Substitutions in a nanobody designed against a Devosia FDX-ACB domain-containing protein

The target is an FDX-ACB domain-containing protein from Devosia.

Target sequence: MRDYVDTLSEELIARYKLHLETFMVDLWSSAGMIEFRVGFALRSEHKLHGFTLKVGAEEAITPAERRAVIDAVFLEIEDQLDEAISSNLLELN

Starting nanobody, numbered sequentially along the chain: QVQLQESGGGLVQAGGSLRLSCAVSGITSSRYLIYWYRQAPGKQRELVAIINSYGSTTYADSAKGRFTISRDNTKNTVYLQMDNLKPEDTAVYYCNAYRRRQRYWGQGTQVTVSS

Predicted complex (target, then binder):
């Protein structure tokens, strides 16, 4: 799981390099759950954005299922990034 | 409103090929994931293949080397090419789209592989 998260993180940082100051994803397994904790900060503001996603471990038993969960998490991350960037641009105007 | 429609299923002899299509409507961007699942009678639904919003693909072990998932964003359609089909591939195949914490399911298309 960690290797694929690192791969997608590097690609995301490259895609958002003009906007991102900080980006991190941490994950844990506990109590039959996989937890993703996401944090990012934009260069244009001094606000840390963060959210948590939890997935039942039974949804990520196979390697393909584990990649699927990570793909879904990163789709959500990009939606959050786009929303934060859009909100920041509207405030400047 | 998001809608998915599968097509391309049918009866085929072992060793044959089929191409499934999943037409996606109600989403105006390419920012969604497409999953292909299958479910045989009396069995749990299993993941077959995924294509992410950038075109990167992932396959279950049962599909590797025989199935190819692809997407055409100009048509908002995702395909599953299935080659060298076996009787154990007989199932209802479902496409599923994931976007913004919502999942959307198609109705399924039957694939039957005779020996």

All structures and outcomes described here are computed predictions, and none is an experimental measurement.

(1) The first round tests R99Y in CDR3 against the starting design, the initial reference. R99 lies at the edge of the interface, grazing target L75 and D79. The predicted change in binding is a decrease, and the reference stands. The variant cannot be placed reliably on the target, so its contacts are unknown, but removing a positive charge near an aspartate may be the cost.

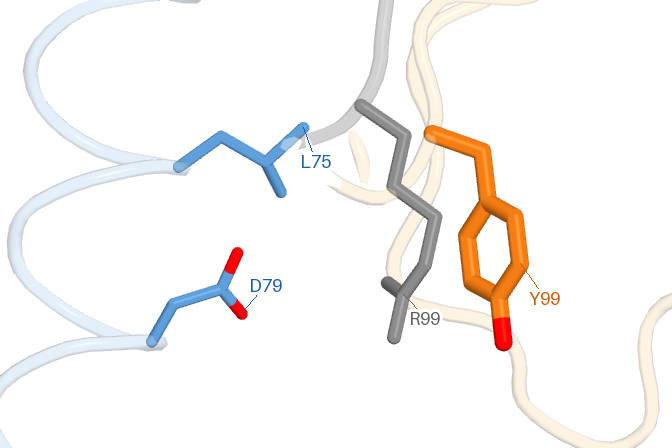
R99Y near target L75 and D79, with the old side chain in gray, the new one in orange and target residues in blue. The close-ups each come from a single predicted structure, whose polar contacts are dashed; the text counts only contacts that most of the models share.

(2) N52Y replaces a CDR2 asparagine that lightly contacts target Y4 and D71. Our calculations indicate that the substitution strongly disfavors complex formation, and it is dropped. No dependable binding mode emerges. The site plausibly has room for a small amide but not for an aromatic ring.

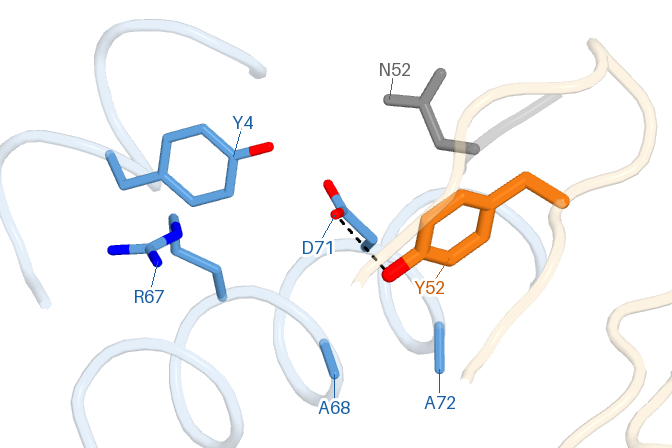
N52Y with target Y4, R67, A68, D71 and A72.

(3) This round combines T57P in CDR2 with R100K and R101K in CDR3. T57 grazes target R67, R100 grazes target E76 and D79, and R101 rests against E76 and forms a salt bridge with it. All told, the variant is predicted to bind more strongly, and it becomes the reference. P57 keeps the marginal contact with R67, K100 brushes only D79, and K101 stays against E76 without the salt bridge. These contacts do not explain the gain, and no single substitution can be credited.

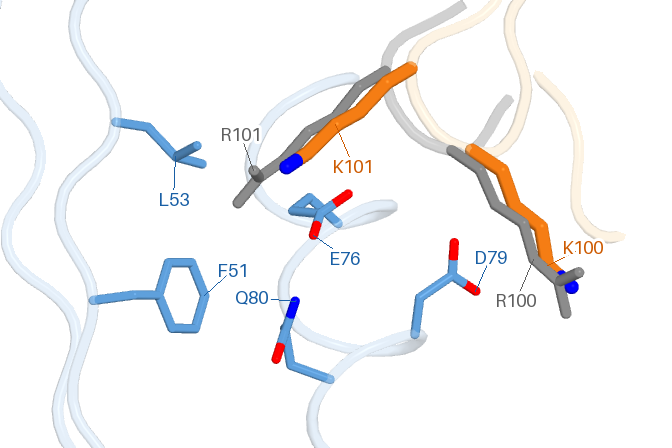
R100K and R101K with target F51, L53, E76, D79 and Q80.

(4) Y54N shortens a CDR2 residue that lies against target R15 and E78 and hydrogen-bonds to both. The modelled complex is likely looser than the reference, so Y54 stays. N54 makes no persistent contact with the target. Although asparagine can form hydrogen bonds, it probably lacks the reach and packing surface of tyrosine.

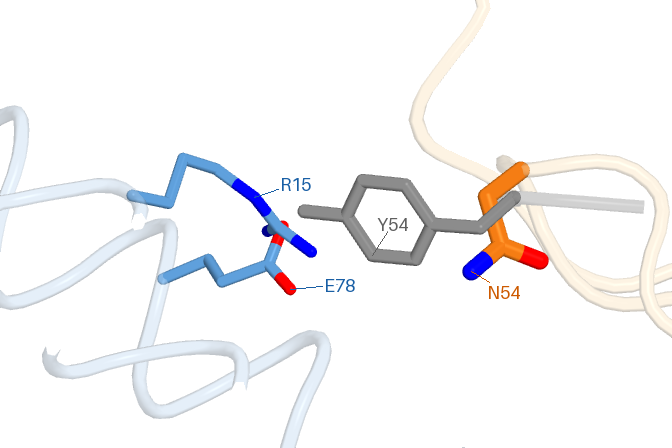
Y54N with target R15 and E78.

(5) S29T adds a methyl group to a CDR1 residue with no stable target contact. Under this substitution the predicted affinity moves upward, and the variant becomes the reference. T29 also stays off the target, but contacts shift elsewhere. Binder N52 gains a hydrogen bond to target Y4, and binder S53 a backbone hydrogen bond to target R15. Binder R31 comes close to the like-charged R15 and loses its packing with target L75 and salt bridge with D79, while binder Y35 leaves target A68. The benefit may be indirect, through a reseating that favors CDR2.

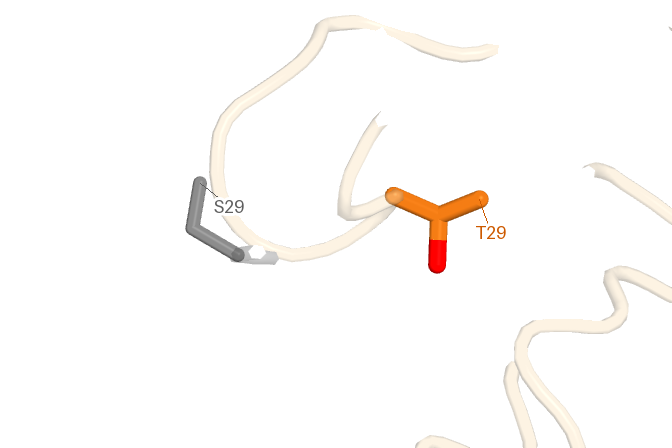
S29T, with the old binder superposed on the new pose and no target residue near enough to draw.

(6) S30N alters the next CDR1 residue, which makes a glancing contact with target R15. The predicted change in binding is negligible, and the reference keeps S30. N30 forms a backbone hydrogen bond with R15, which apparently adds little, perhaps because it replaces comparable bonds to water.

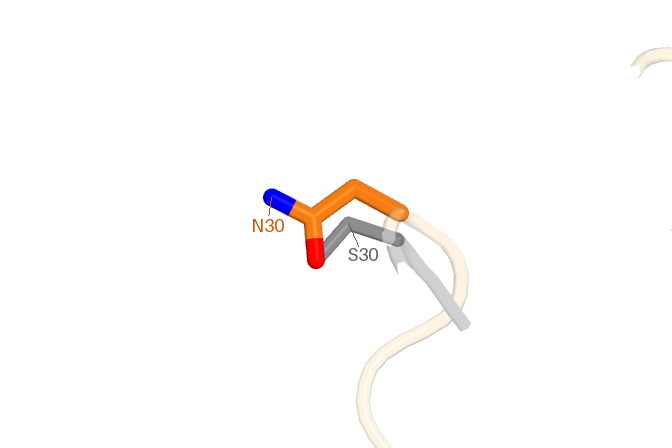
S30N, with no target residue within drawing distance.

(7) S53R, Y54Q and Y59W are made together in CDR2. S53 hydrogen-bonds to target R15, in part through backbone atoms. Y54 lies against target L8, E11, L12, R15 and E78 and hydrogen-bonds to E78, while Y59 only skims target A64. Our calculations indicate that the combination strongly disfavors complex formation, and it is discarded. The variant has no well-defined placement. An arginine beside target R15 and removal of the Y54 ring are both plausible causes, but the three effects cannot be separated.

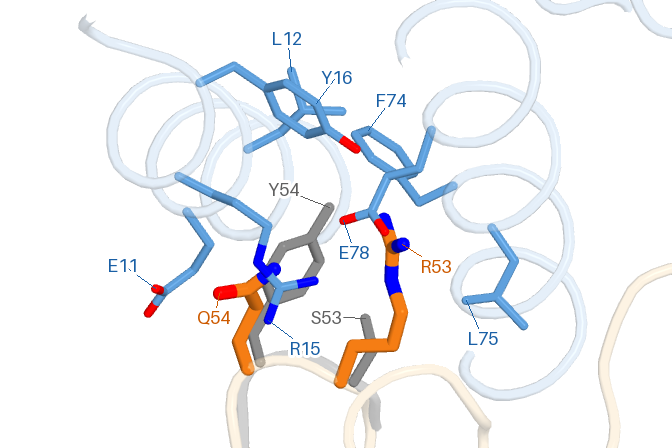
S53R and Y54Q, superposed on the earlier design's pose, with target E11, L12, R15, Y16, F74, L75 and E78.

(8) I34V trims a CDR1 residue that has no lasting contact with the target. All told, the variant is expected to bind about as strongly as the reference, and it is not adopted. V34 likewise makes no steady contact. A salt bridge appears between binder R99 and target E78, without evident benefit.

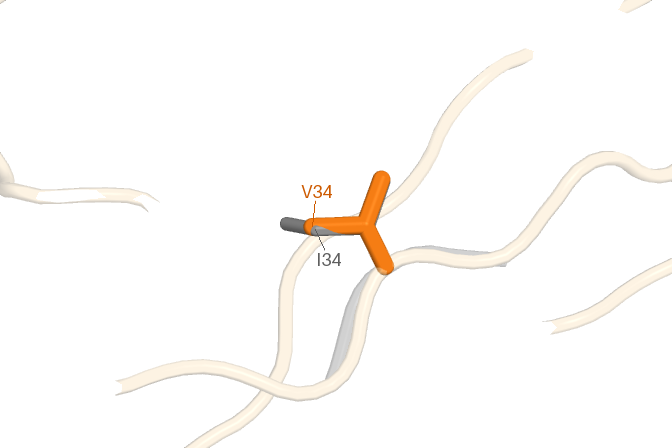
I34V, with no target residue close enough to show.

(9) Y54E puts a carboxylate in place of the CDR2 ring that contacts target L8, E11, L12, R15 and E78. The modelled complex is likely far looser than the reference, which is retained. No reliable pose is obtained. Glutamate could in principle pair with R15, but it would offer the leucines little nonpolar surface and bring negative charge close to E11 and E78.

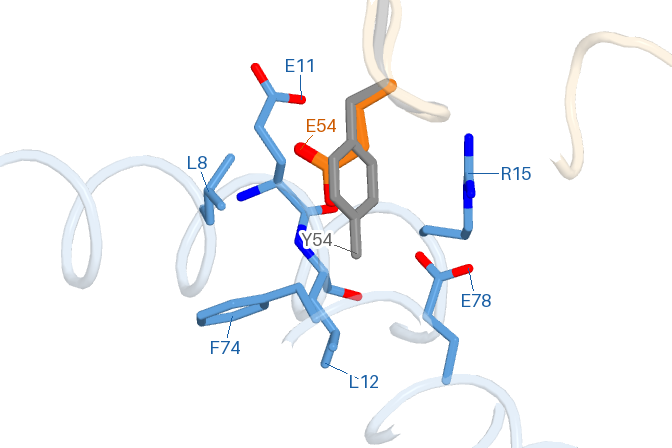
Y54E, superposed on the earlier design's pose, with target L8, E11, L12, R15, F74 and E78.

(10) L33V shortens the CDR1 leucine seated against target helix residues D71, A72 and L75. Under this substitution the predicted affinity moves sharply downward, and L33 is kept. The variant finds no convincing position on the target. Valine is also hydrophobic, so the loss suggests that this site depends on the length and shape of leucine.

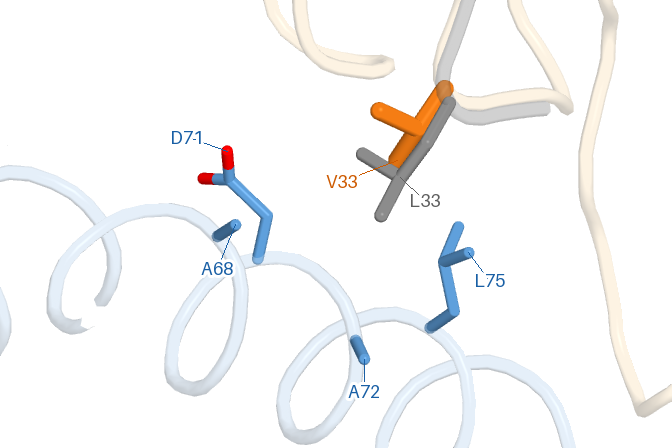
L33V with target A68, D71, A72 and L75.

(11) R103H changes a CDR3 residue that does not steadily engage the target. The predicted change in binding is an increase, and the variant becomes the reference. H103 makes no steady contact either. Elsewhere, binder L47 gains packing with target E65, binder Y98 with target A72, and binder R99 forms a salt bridge with target E78. An indirect adjustment of CDR3 is possible, although the same bridge brings no gain in round 8 and is unlikely to be the whole explanation.

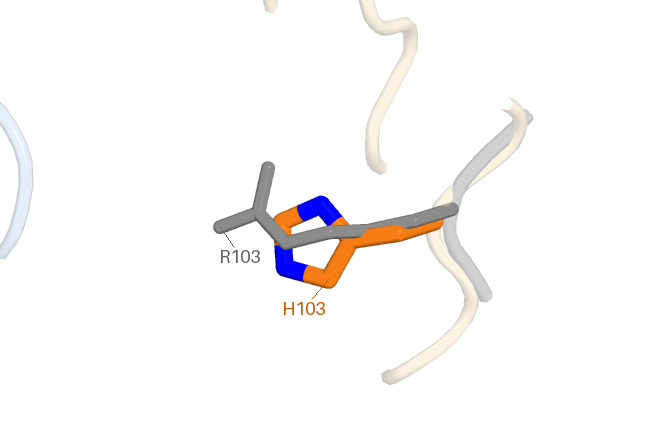
R103H, with no target residue near enough to draw.

(12) R99Y is tested again in the current reference, where this CDR3 arginine lies against target L75 and forms salt bridges with E78, D79 and D82. Our calculations indicate that the substitution strongly disfavors complex formation, and R99 stays. Y99 holds no stable contact, and the hydrogen bonds from binder N52 to target Y4 and binder S53 to target R15 disappear. Binder R31 regains target L75 and D79, and binder Y98 also meets L75, but these contacts evidently do not compensate. A neutral ring appears unable to replace a cation at this acidic patch.

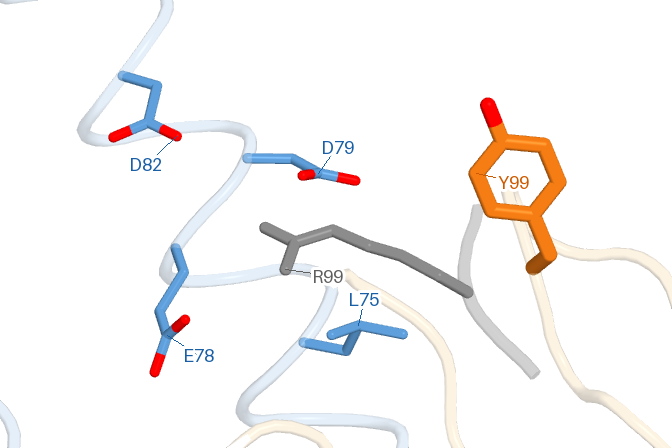
R99Y with target L75, E78, D79 and D82.

(13) I34V is repeated with H103 present, and I34 in CDR1 still lacks a stable target contact. All told, the variant is predicted to bind much as the reference does, and I34 remains. V34 stays out of contact, while binder Y98 gains packing with target L75. As in round 8, the missing methyl group seems to matter little.

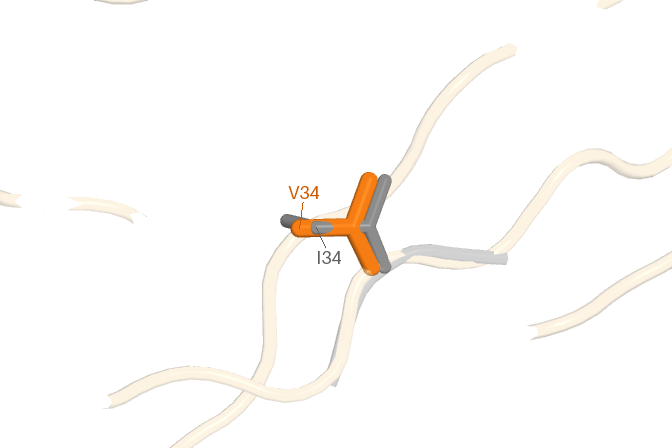
I34V, with no target residue within drawing distance.

(14) R31E reverses the charge of a CDR1 arginine that forms salt bridges with target E78 and D82 while sitting near target R15. The modelled complex is likely much looser than the reference, and the substitution is rejected. Its geometry cannot be assigned with confidence. Any relief of repulsion from R15 is probably outweighed by losing the bridges and facing the acidic residues with another carboxylate.

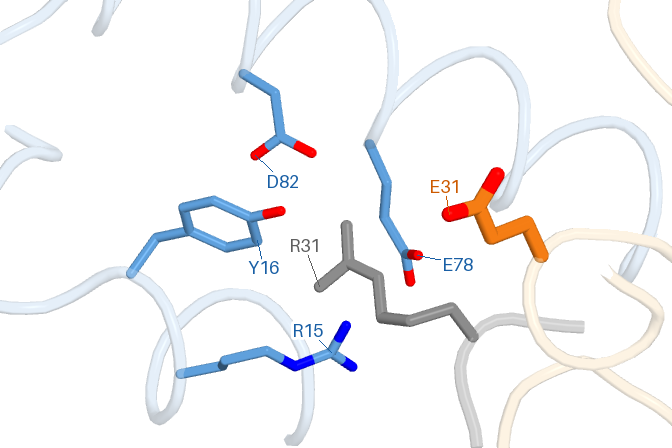
R31E with target R15, Y16, E78 and D82.

(15) L33K introduces a positive charge where the CDR1 leucine rests on target D71, A72 and L75. Under this substitution the predicted affinity falls steeply, and the reference is unchanged. No trustworthy pose results. Although lysine might pair with D71, the cost of burying its charge against A72 and L75 probably dominates.

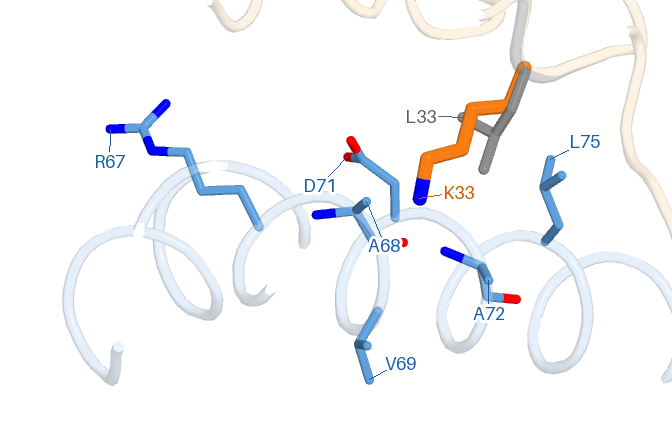
L33K, superposed on the earlier design's pose, with target R67, A68, V69, D71, A72 and L75.

(16) Y54R replaces the CDR2 tyrosine that covers target L8, E11, L12 and R15 and hydrogen-bonds to E78. The predicted change in binding is a large decrease, and Y54 is retained. R54 packs only against R15, bringing like charges together. Binder R31 also moves away from R15 and loses its salt bridges with target E78 and D82. Together with Y54N and Y54E, this suggests that polar or charged side chains cannot reproduce the combined packing and hydrogen bonding of tyrosine.

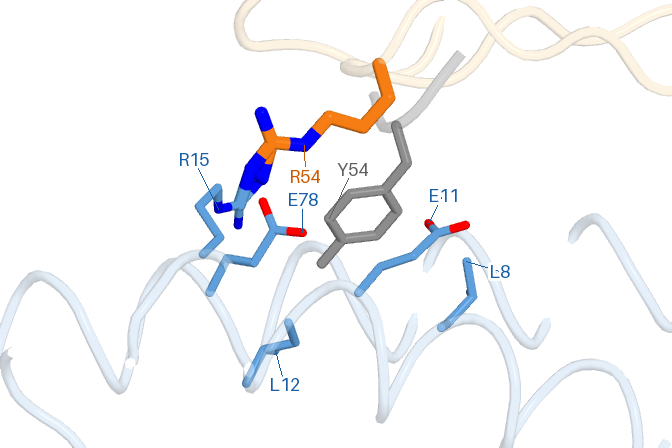
Y54R with target L8, E11, L12, R15 and E78.

(17) L33E places an acid at the CDR1 position that contacts target D71, A72 and L75. Our calculations indicate that it strongly disfavors complex formation, and it is not carried forward. The variant has no credible placement, and repulsion from D71 may add to the cost of burying a charge. The results for valine, lysine and glutamate together point to a need for both nonpolar character and sufficient reach.

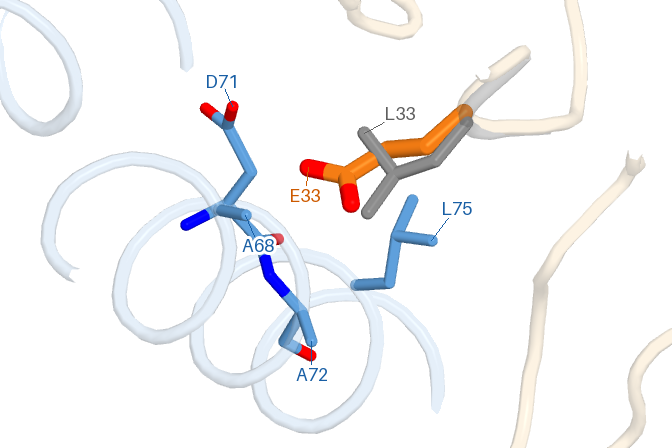
L33E, superposed on the earlier design's pose, with target A68, D71, A72 and L75.

(18) N52M replaces the CDR2 asparagine, which now hydrogen-bonds to target Y4 and D71. All told, the variant is predicted to bind far more weakly, and N52 is kept. No reliable complex is available to inspect. Methionine is longer and lacks the amide, so this result and N52Y both suggest a site suited to a compact polar side chain.

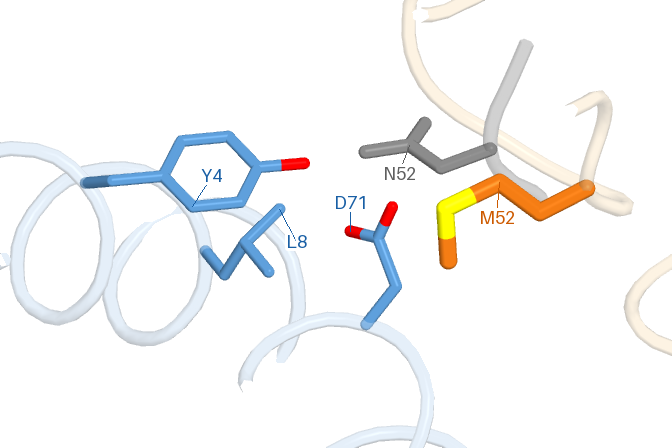
N52M with target Y4, L8 and D71.

The best design overall is the reference established in round 11, carrying S29T, T57P, R100K, R101K and R103H. It is predicted to bind far better than the starting nanobody, with moderate confidence in the modelled interface.

Final sequence: QVQLQESGGGLVQAGGSLRLSCAVSGITTSRYLIYWYRQAPGKQRELVAIINSYGSPTYADSAKGRFTISRDNTKNTVYLQMDNLKPEDTAVYYCNAYRKKQHYWGQGTQVTVSS

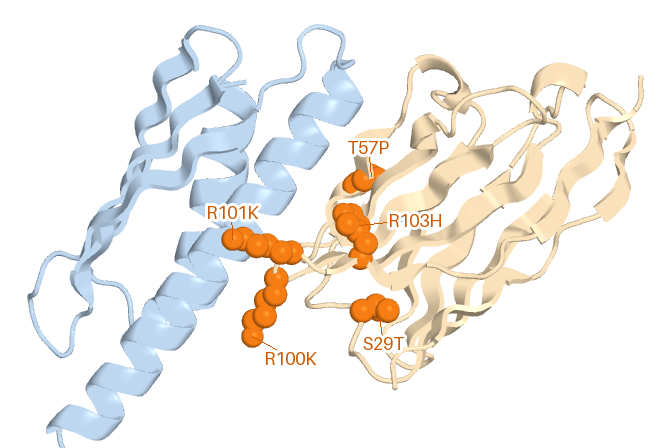
The final complex, with the target in pale blue, the binder in pale orange and side chains that differ from the start as orange spheres.

The predictions favor a binder that meets this target's helices with positive charge, fitted nonpolar packing and compact hydrogen-bonding groups. Arginines at binder positions 31 and 99 serve the acidic patch, both pairing with target E78 and D82, and R99 also with D79. Position 33 favors leucine against target D71, A72 and L75. Position 54 favors tyrosine, which covers target L8, E11, L12 and R15 and hydrogen-bonds to E78. Position 52 favors a small amide directed at target Y4 and D71. Binder S53 adds hydrogen bonds to target R15, and binder L47, I50, T58, Y98 and K100 add packing between target A64 and D79, although none of these is tested alone.

The predictions disfavor an acid at binder position 31, tyrosine at 99, a shorter or charged residue at 33, a larger and less polar one at 52, and the exchange of the ring at 54 for a polar or charged side chain. The computed gains come instead from substitutions at the rim of the interface or outside it, which leave these central residues in place.